The target is an ABM domain-containing protein.

Target sequence: MRYIYDTMINNLKRANMTTSTRKDIVYVVVDLWPMEDKTEDVKKILYDTIVEAKKDRTCLKYELCENLNEKSQVTLLQAWSNEQALDQHLTSEIINKASEELRQLLTKPTEIRRYKNLG

Starting binder sequence: DSGLSFEEFIGKAERLVDAFIASKDPKERLEILRAINKTLKDMHERAAELGPEAVDEALAVDRTLQRKVIAAQFNQ

Backbone model:
């Protein structure tokens, strides 16, 4: 019985720490609209940004997703420890270079939306 | 390296952000971006020397200026 009690106490401690740090987490949806014949070029550039972003320990999620309802549309789903970490990523040299390369491959501007963690 | 005050770093960062927004040349924009990021770093270091009120101001300035850069970078 001691083991079960100790496990329960440790789980409560982890839940409290997760709740505290989740307050600062920012979730981000980045929507891109590649030209139909440029979708693979766009994905390649985006994969390079995933590799670089995952080196940063403040990057909690960075996933490239394909829209199941809109042909060619792709989305980066991201989570960062806080808004400053996100802003530093978005103003990094690698993202600046990616945005310049992408500009001629997209049908409209990239949309970036930020979300506060509510639990 | 620079002998700028905290307020002078803020002014420099603001002017660099204005230049980034106005630039149409990708190479020039990257050079300006490097200067912005270094200037903000130096601003934060100076703020840390001055105390918690300056640190809070530096965070607010940083947030405002970085969001202007992001908007210019993605919303051409």
């Amino acid at each position: 019985m001691r083991y079960i009690y100790d496990t329960m106490i440790n789980n409560l401690k982890r839940a409290n720490m997760t709740t505290s740090t989740r307050k600062d987490i920012v979730y981000v949806v980045v929507d891109l609209w590649p030209m139909e014949d440029k979708t693979e070029d766009v994905k390649k550039i985006l994969y390079d940004t995933i590799v670089e972003a995952k080196k940063d320990r403040t990057c909690l999620k960075y996933e490239l997703c394909e829209n199941l309802n809109e042909k060619s549309q792709v989305t980066l789903l991201q989570a960062w420890s806080n808004e400053q970490a996100l802003d530093q990523h978005l103003t990094s040299e690698i993202i600046n270079k990616a945005s310049e390369e992408l500009r001629q491959l997209l049908t409209k501007p990239t949309e970036i939306r930020r979300y506060k963690n509510l639990g | 390296d620079s002998g700028l005050s905290f307020e002078e770093f803020i002014g420099k960062a603001e002017r660099l952000v204005d230049a980034f927004i106005a630039s149409k040349d990708p190479k020039e924009r990257l050079e300006i971006l490097r200067a912005i990021n270094k200037t903000l770093k130096d601003m934060h270091e100076r703020a840390a020397e001055l105390g918690p009120e300056a640190v809070d101001e530096a965070l607010a300035v940083d947030r405002t200026l970085q969001r202007k850069v992001i908007a210019a970078q993605f919303n051409q």

All structures and changes in binding described here are computed predictions, not measurements.

## Variant 1: Phe74Leu

Phe74Leu, in the binder's third helix, ranks lower than the starting design, which remains the running best. Phenylalanine lies against target residues Ile95, Ser99, Thr110 and Ile112, whereas leucine reaches only Thr110 and Ile112. Binder Leu30 also loses its contact with target Lys97. Both side chains are hydrophobic, so the breadth of the aromatic ring probably matters here.

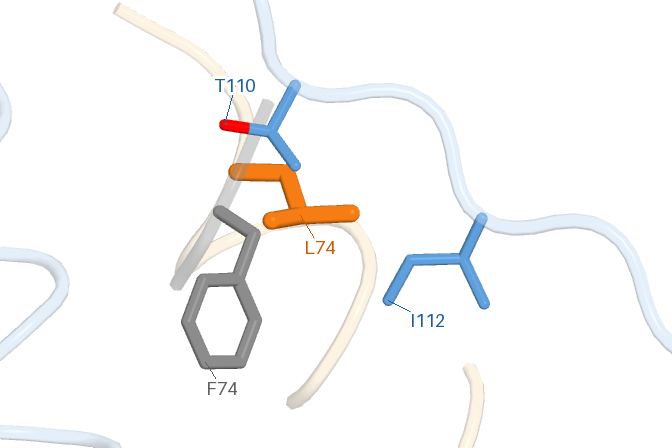
Phe74Leu is shown with the old side chain in gray, the new one in orange, and target Thr110 and Ile112 in blue. Here and below, any dashes link polar atoms that lie close in one sampled model; the text follows the consensus of the predictions, so the two can differ.

## Variant 2: Leu30Ile

In the binder's second helix, Leu30Ile is predicted to be severely damaging. Leucine rests against target Glu93 and Lys97, but isoleucine keeps only Lys97, and binder Gln73 loses its packing against target Ser99. Because the two residues are isomers, shape is the likely cause: isoleucine branches closer to the backbone and covers a different patch of surface.

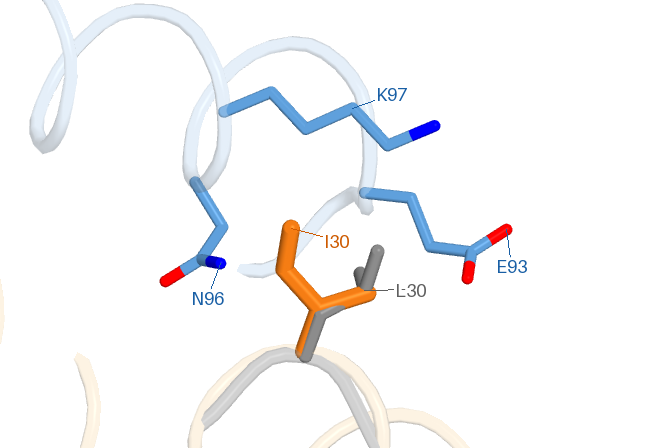
Leu30Ile is shown beside target Glu93, Asn96 and Lys97.

## Variant 3: Arg34Lys

Arg34Lys, also in the second helix, is predicted to be tolerated, ranking about level with the running best. Arginine packs against target Glu93 and forms a salt bridge with it, but sits near the target's positive Lys97. Lysine keeps the packing and sheds both the bridge and the like-charge approach, changes that may offset each other. The replacement is not carried forward.

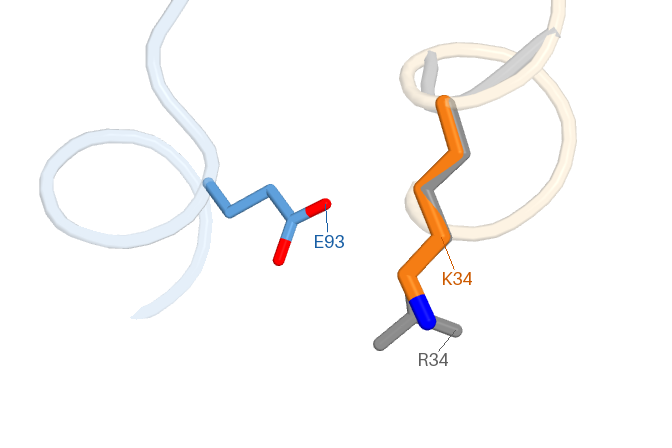
Arg34Lys is shown with target Glu93.

## Variant 4: Leu30Lys and Ile70Gln

Combining Leu30Lys with Ile70Gln gives a variant that ranks far lower. In the running best, Leu30 meets target Glu93 and Lys97, while Ile70, in the third helix, lies against target Asp87, Leu90 and Thr91. The variant cannot be placed reliably on the target, so its contacts are unknown. Making both hydrophobic side chains polar plausibly spoils their packing, though the two effects cannot be separated.

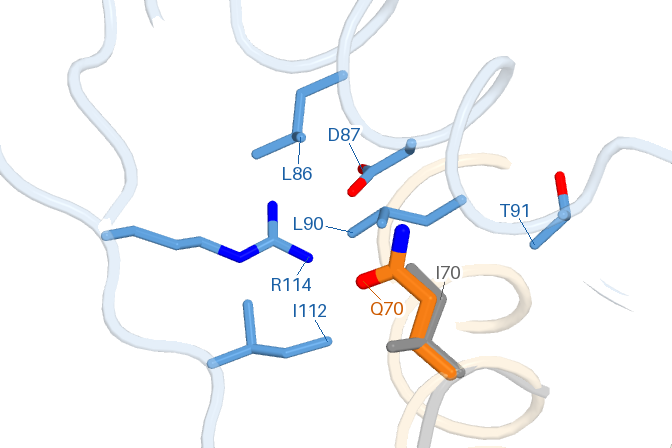
Ile70Gln is overlaid on the earlier complex near target Asp87, Leu90 and Thr91.

## Variant 5: Arg29Leu

Arg29Leu, in the second helix, is predicted to be highly damaging. Arginine forms a salt bridge with target Glu100, which leucine cannot do, and no dependable bound arrangement emerges for the variant. The bridge appears to be worth more than any relief of repulsion from the target's nearby Arg103.

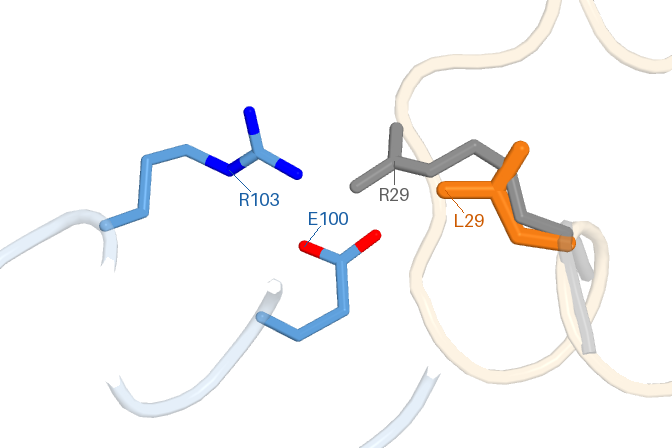
Arg29Leu is overlaid on the earlier complex beside target Glu100 and Arg103.

## Variant 6: Ile70Ala

With Ile70Ala, the design ranks far lower. Isoleucine spans target Asp87, Leu90 and Thr91, while the methyl group of alanine touches only Leu90. Further along the helix, binder Gln73 loses its packing against target Ser99, and binder Phe74 parts from target Ile95. The bulk of Ile70 therefore seems to help seat its neighbors as well as fill its own site.

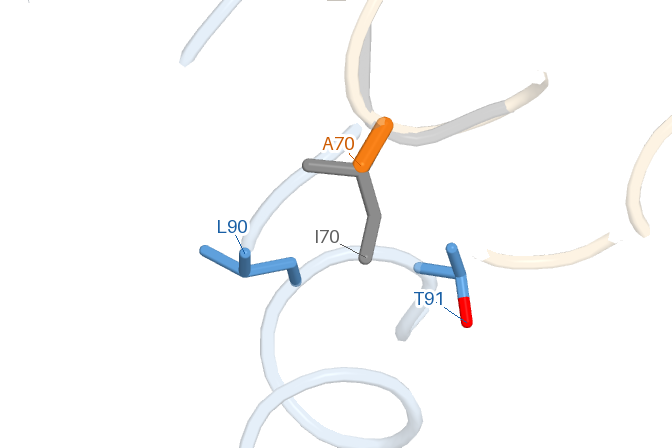
Ile70Ala is shown with target Leu90 and Thr91.

## Variant 7: Gln73Glu

Near the end of the third helix, Gln73Glu is predicted to be severely damaging. Glutamine hydrogen-bonds to the target's Leu90 backbone and Asn96 and packs against Asn96 and Ser99, while its own backbone bonds to target Arg103. The variant has no trustworthy modelled complex. Glutamate has almost the same shape, but its charged side chain cannot donate a hydrogen bond to a backbone carbonyl, which may explain the result.

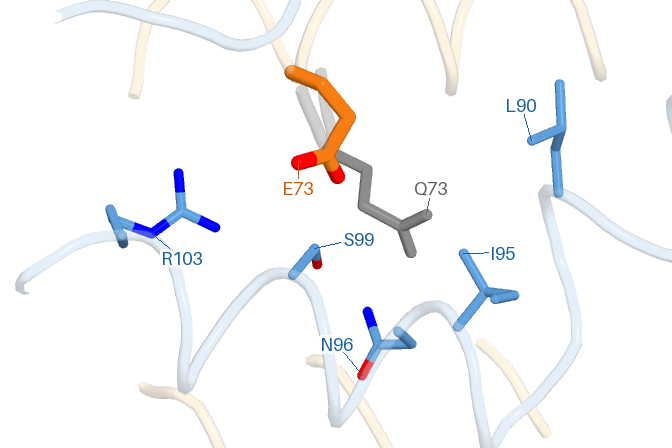
Gln73Glu is overlaid on the earlier complex among target Leu90, Asn96, Ser99 and Arg103.

## Variant 8: Arg34Pro and Asn37Tyr

The second-helix pair Arg34Pro and Asn37Tyr ranks far lower, and the binder's position becomes uncertain. Before the change, Arg34 pairs with target Glu93 and Asn37 hydrogen-bonds to the backbone of target Thr91. Proline tends to disrupt a helix, and tyrosine may be too large for so close an approach to the target backbone. Either or both could be responsible.

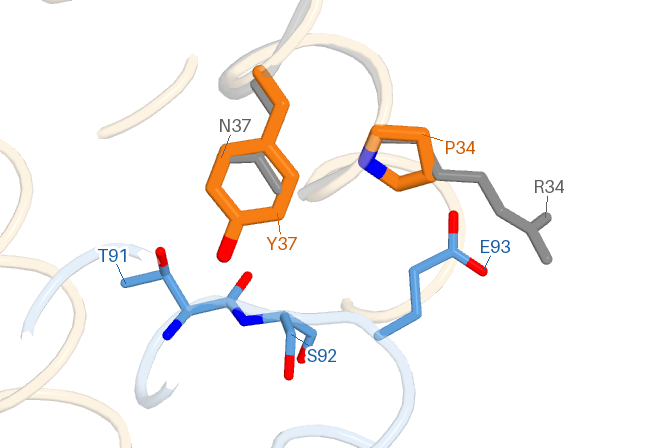
Arg34Pro and Asn37Tyr are overlaid on the earlier complex near target Thr91, Ser92 and Glu93.

## Variant 9: Arg67Lys and Val69Ala

Together, Arg67Lys and Val69Ala in the third helix are predicted to be highly damaging. Arg67 forms salt bridges with target Glu83 and Asp87 and lies against target Arg114 despite their like charges. Lysine retains only the bridge to Glu83, and alanine scarcely reaches target Thr91, against which valine packs. New contacts from the binder's Gln73 backbone to target Ser99 and from its Phe74 to target Leu90 evidently do not compensate.

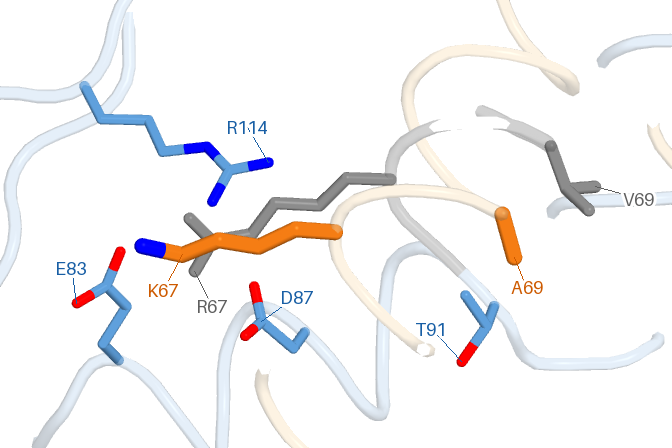
Arg67Lys and Val69Ala are shown with target Glu83, Asp87, Thr91 and Arg114.

## Variant 10: Arg67Lys

Arg67Lys alone ranks lower than the running best. This time lysine bridges to both Glu83 and Asp87 of the target, and binder Phe74 again gains target Leu90. However, lysine stays near the charge of target Arg114 without packing against it, suggesting that arginine's flat guanidinium group contributes more than charge. The larger drop in variant 9 implies an additional cost from Val69Ala.

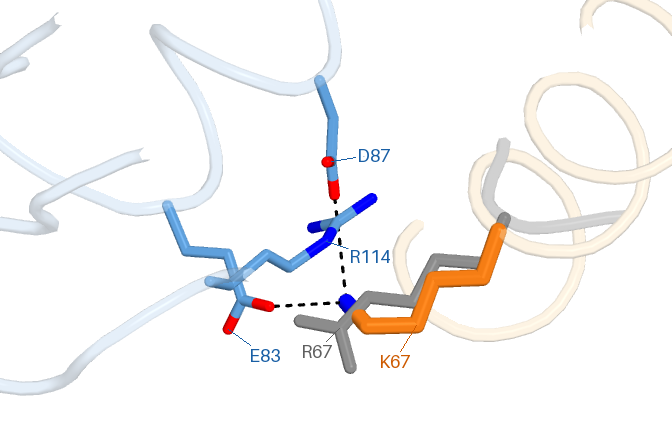
Arg67Lys is shown among target Glu83, Asp87 and Arg114.

## Variant 11: Arg63Leu and Gln73Met

Arg63Leu with Gln73Met, both in the third helix, ranks far lower and yields no reliable complex. Arg63 only grazes target Asp87, whereas Gln73 makes side-chain hydrogen bonds to target Leu90 and Asn96 that methionine cannot reproduce. Losing the amide is the likelier cause, although neither replacement is tested alone.

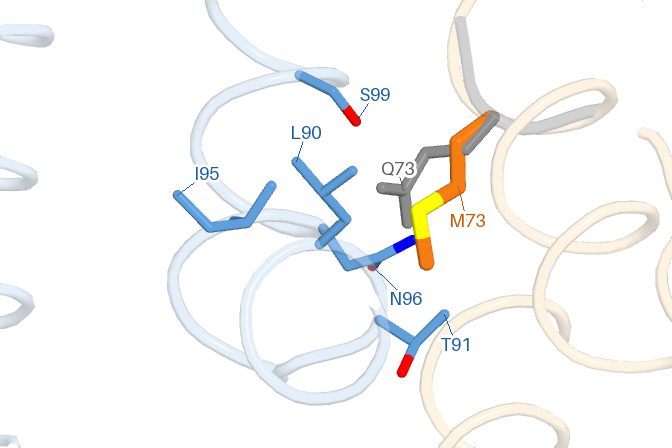
Gln73Met is overlaid on the earlier complex near target Leu90, Asn96 and Ser99.

## Variant 12: Asn37Thr and Val69Leu

The combination of Asn37Thr and Val69Leu is predicted to be severely damaging. The original residues converge on target Thr91 from different helices, Asn37 bonding to its backbone and Val69 packing against it. Threonine may be too short for the bond, and leucine may crowd the site, but the variant's placement is too uncertain to check either idea.

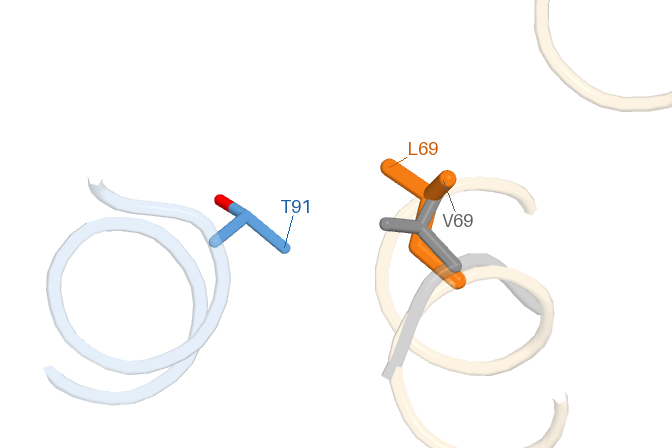
Val69Leu is overlaid on the earlier complex beside target Thr91.

## Variant 13: Ile70Tyr

Ile70Tyr ranks far lower, with no well-defined position on the target. The space that isoleucine occupies against target Asp87, Leu90 and Thr91 probably cannot accept a long, rigid phenol group. Taken with Ile70Ala, this suggests a site suited to a hydrophobic side chain of intermediate size.

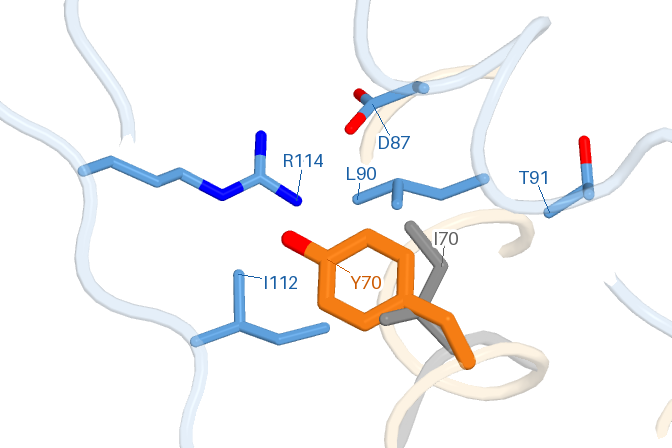
Ile70Tyr is overlaid on the earlier complex among target Asp87, Leu90, Thr91, Ile112 and Arg114.

## Variant 14: Phe6Leu and His44Leu

Phe6Leu in the first helix and His44Leu in the second are together predicted to be advantageous, and both enter the running best. Binder position 6 makes no consistent target contact before or after. His44 makes none either, but Leu44 packs against target Tyr5. Binder Arg67 also gains packing against target Asp87, and binder Phe74 against target Leu90. Extending the interface with a leucine against an aromatic residue is a plausible explanation, although an indirect contribution from Phe6Leu cannot be excluded.

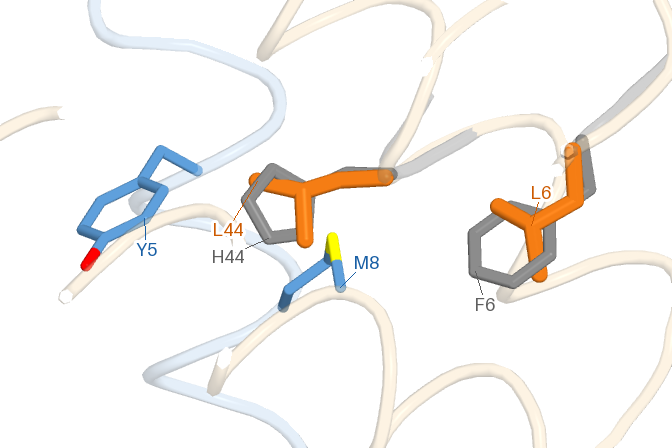
His44Leu and Phe6Leu are shown with target Tyr5 and Met8.

## Variant 15: Arg29Pro and Gln73Glu

Against the new running best, Arg29Pro with Gln73Glu ranks far lower and cannot be positioned with confidence. Proline removes the salt bridge to target Glu100 and may distort the second helix. Glutamate removes the hydrogen-bond donor for the target's Leu90 backbone. The result agrees with variants 5 and 7, but does not show each replacement's share.

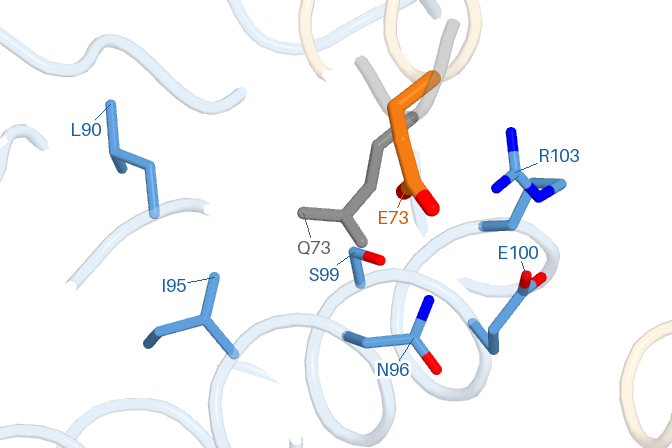
Gln73Glu is overlaid on the earlier complex near target Leu90, Asn96, Glu100 and Arg103.

## Variant 16: Leu30Gln

Leu30Gln is predicted to be highly damaging. Glutamine still packs against target Glu93 and adds hydrogen bonds to that residue's backbone and to target Asn96, but it gives up target Lys97. Packing is also lost between binder Gln73 and target Ser99, and between binder Phe74 and target Leu90. New hydrogen bonds need not be a net gain, since polar groups surrender water to form them. As with Leu30Ile, leucine's fit across both Glu93 and Lys97 seems to be what counts.

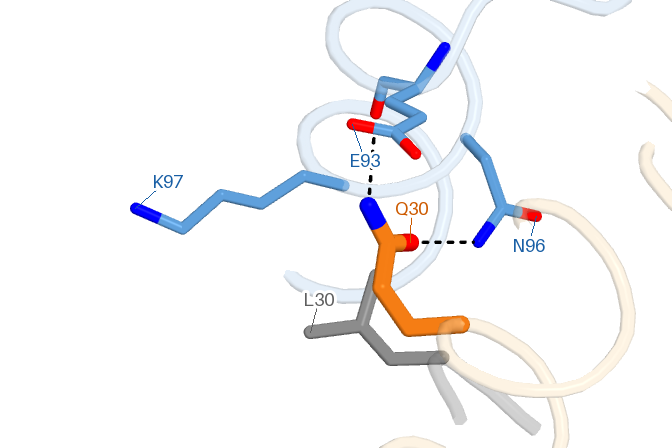
Leu30Gln is shown beside target Glu93, Asn96 and Lys97.

## Variant 17: Leu59Thr and Gln73Trp

Leu59Thr and Gln73Trp, both in the third helix, together rank far lower and leave the bound arrangement unresolved. Leu59 only brushes target Leu12 and Gln84. Tryptophan at position 73 is the more probable cause, since it puts a bulky ring where a slender amide bonds to target Leu90 and Asn96. Threonine could also destabilize the helix.

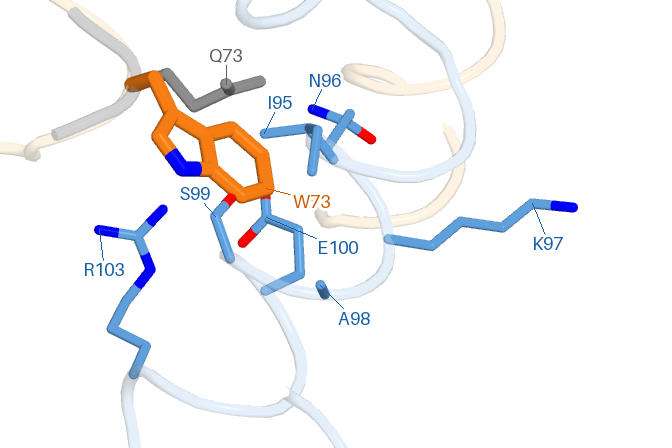
Gln73Trp is overlaid on the earlier complex near target Ile95, Asn96, Ser99 and Arg103.

## Variant 18: Gln66Arg

Gln66Arg, in the third helix, ranks higher and is carried forward. In the preceding design, glutamine packs against target Asp87 and Thr91 and hydrogen-bonds to Thr91 and the backbone of target Gln88. Arginine keeps the Asp87 and Thr91 contacts and exchanges the Gln88 bond for packing, while binder Phe74 loses target Leu90. The longer side chain may cover more surface, and its charge may suit the acidic Asp87, although no salt bridge is modelled.

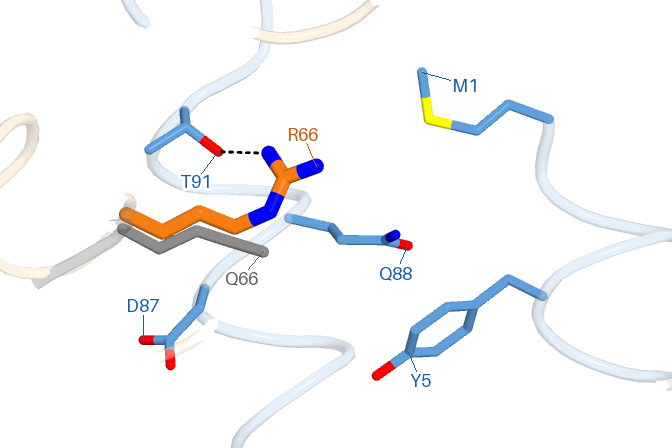
Gln66Arg is shown with target Met1, Tyr5, Asp87, Gln88 and Thr91.

## The resulting design

The overall best is variant 18, which carries Phe6Leu, His44Leu and Gln66Arg. It ranks far higher than the starting design, and its interface is predicted with confidence.

Final binder sequence: DSGLSLEEFIGKAERLVDAFIASKDPKERLEILRAINKTLKDMLERAAELGPEAVDEALAVDRTLRRKVIAAQFNQ

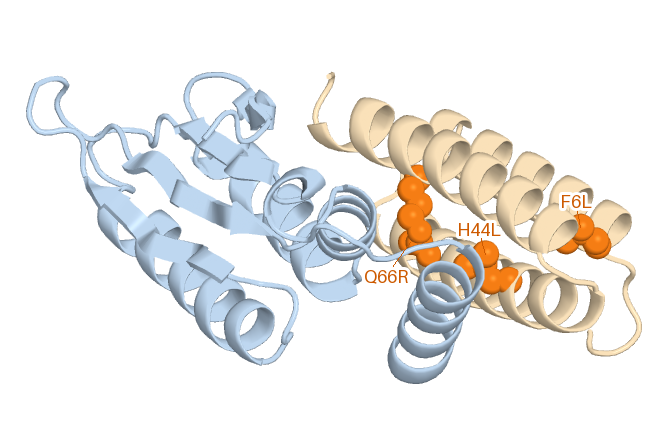
The final complex shows the target in pale blue and the binder in pale orange, with the side chains from Phe6Leu, His44Leu and Gln66Arg as orange spheres.

## What the predictions favor

The binder's second and third helices carry the interface. The predictions favor closely fitted hydrophobic side chains: leucine at position 30 against target Glu93 and Lys97, isoleucine at 70 and probably valine at 69 around target Thr91, and phenylalanine at 74 reaching from target Ile95 to Ile112. Leucine at 44, tested only alongside Phe6Leu, extends this packing to target Tyr5 and Met8 in the final model.

Among polar residues, they favor glutamine at 73 for its bonds to target Leu90 and Asn96 and, less certainly, asparagine at 37 for the target's Thr91 backbone. Arginine is preferred at 29 opposite target Glu100, at 67 opposite target Glu83 and Asp87, and at 66 across target Asp87, Gln88 and Thr91. Position 34 accepts arginine or lysine.

The changes to avoid are shrinking or greatly enlarging Ile70, replacing the amide of Gln73, removing the charge of Arg29, making Leu30 polar and, probably, putting proline in the second helix. Even conservative replacements such as Leu30Ile and Arg67Lys rank lower, so the predictions favor matching the shape of each site as well as its chemistry.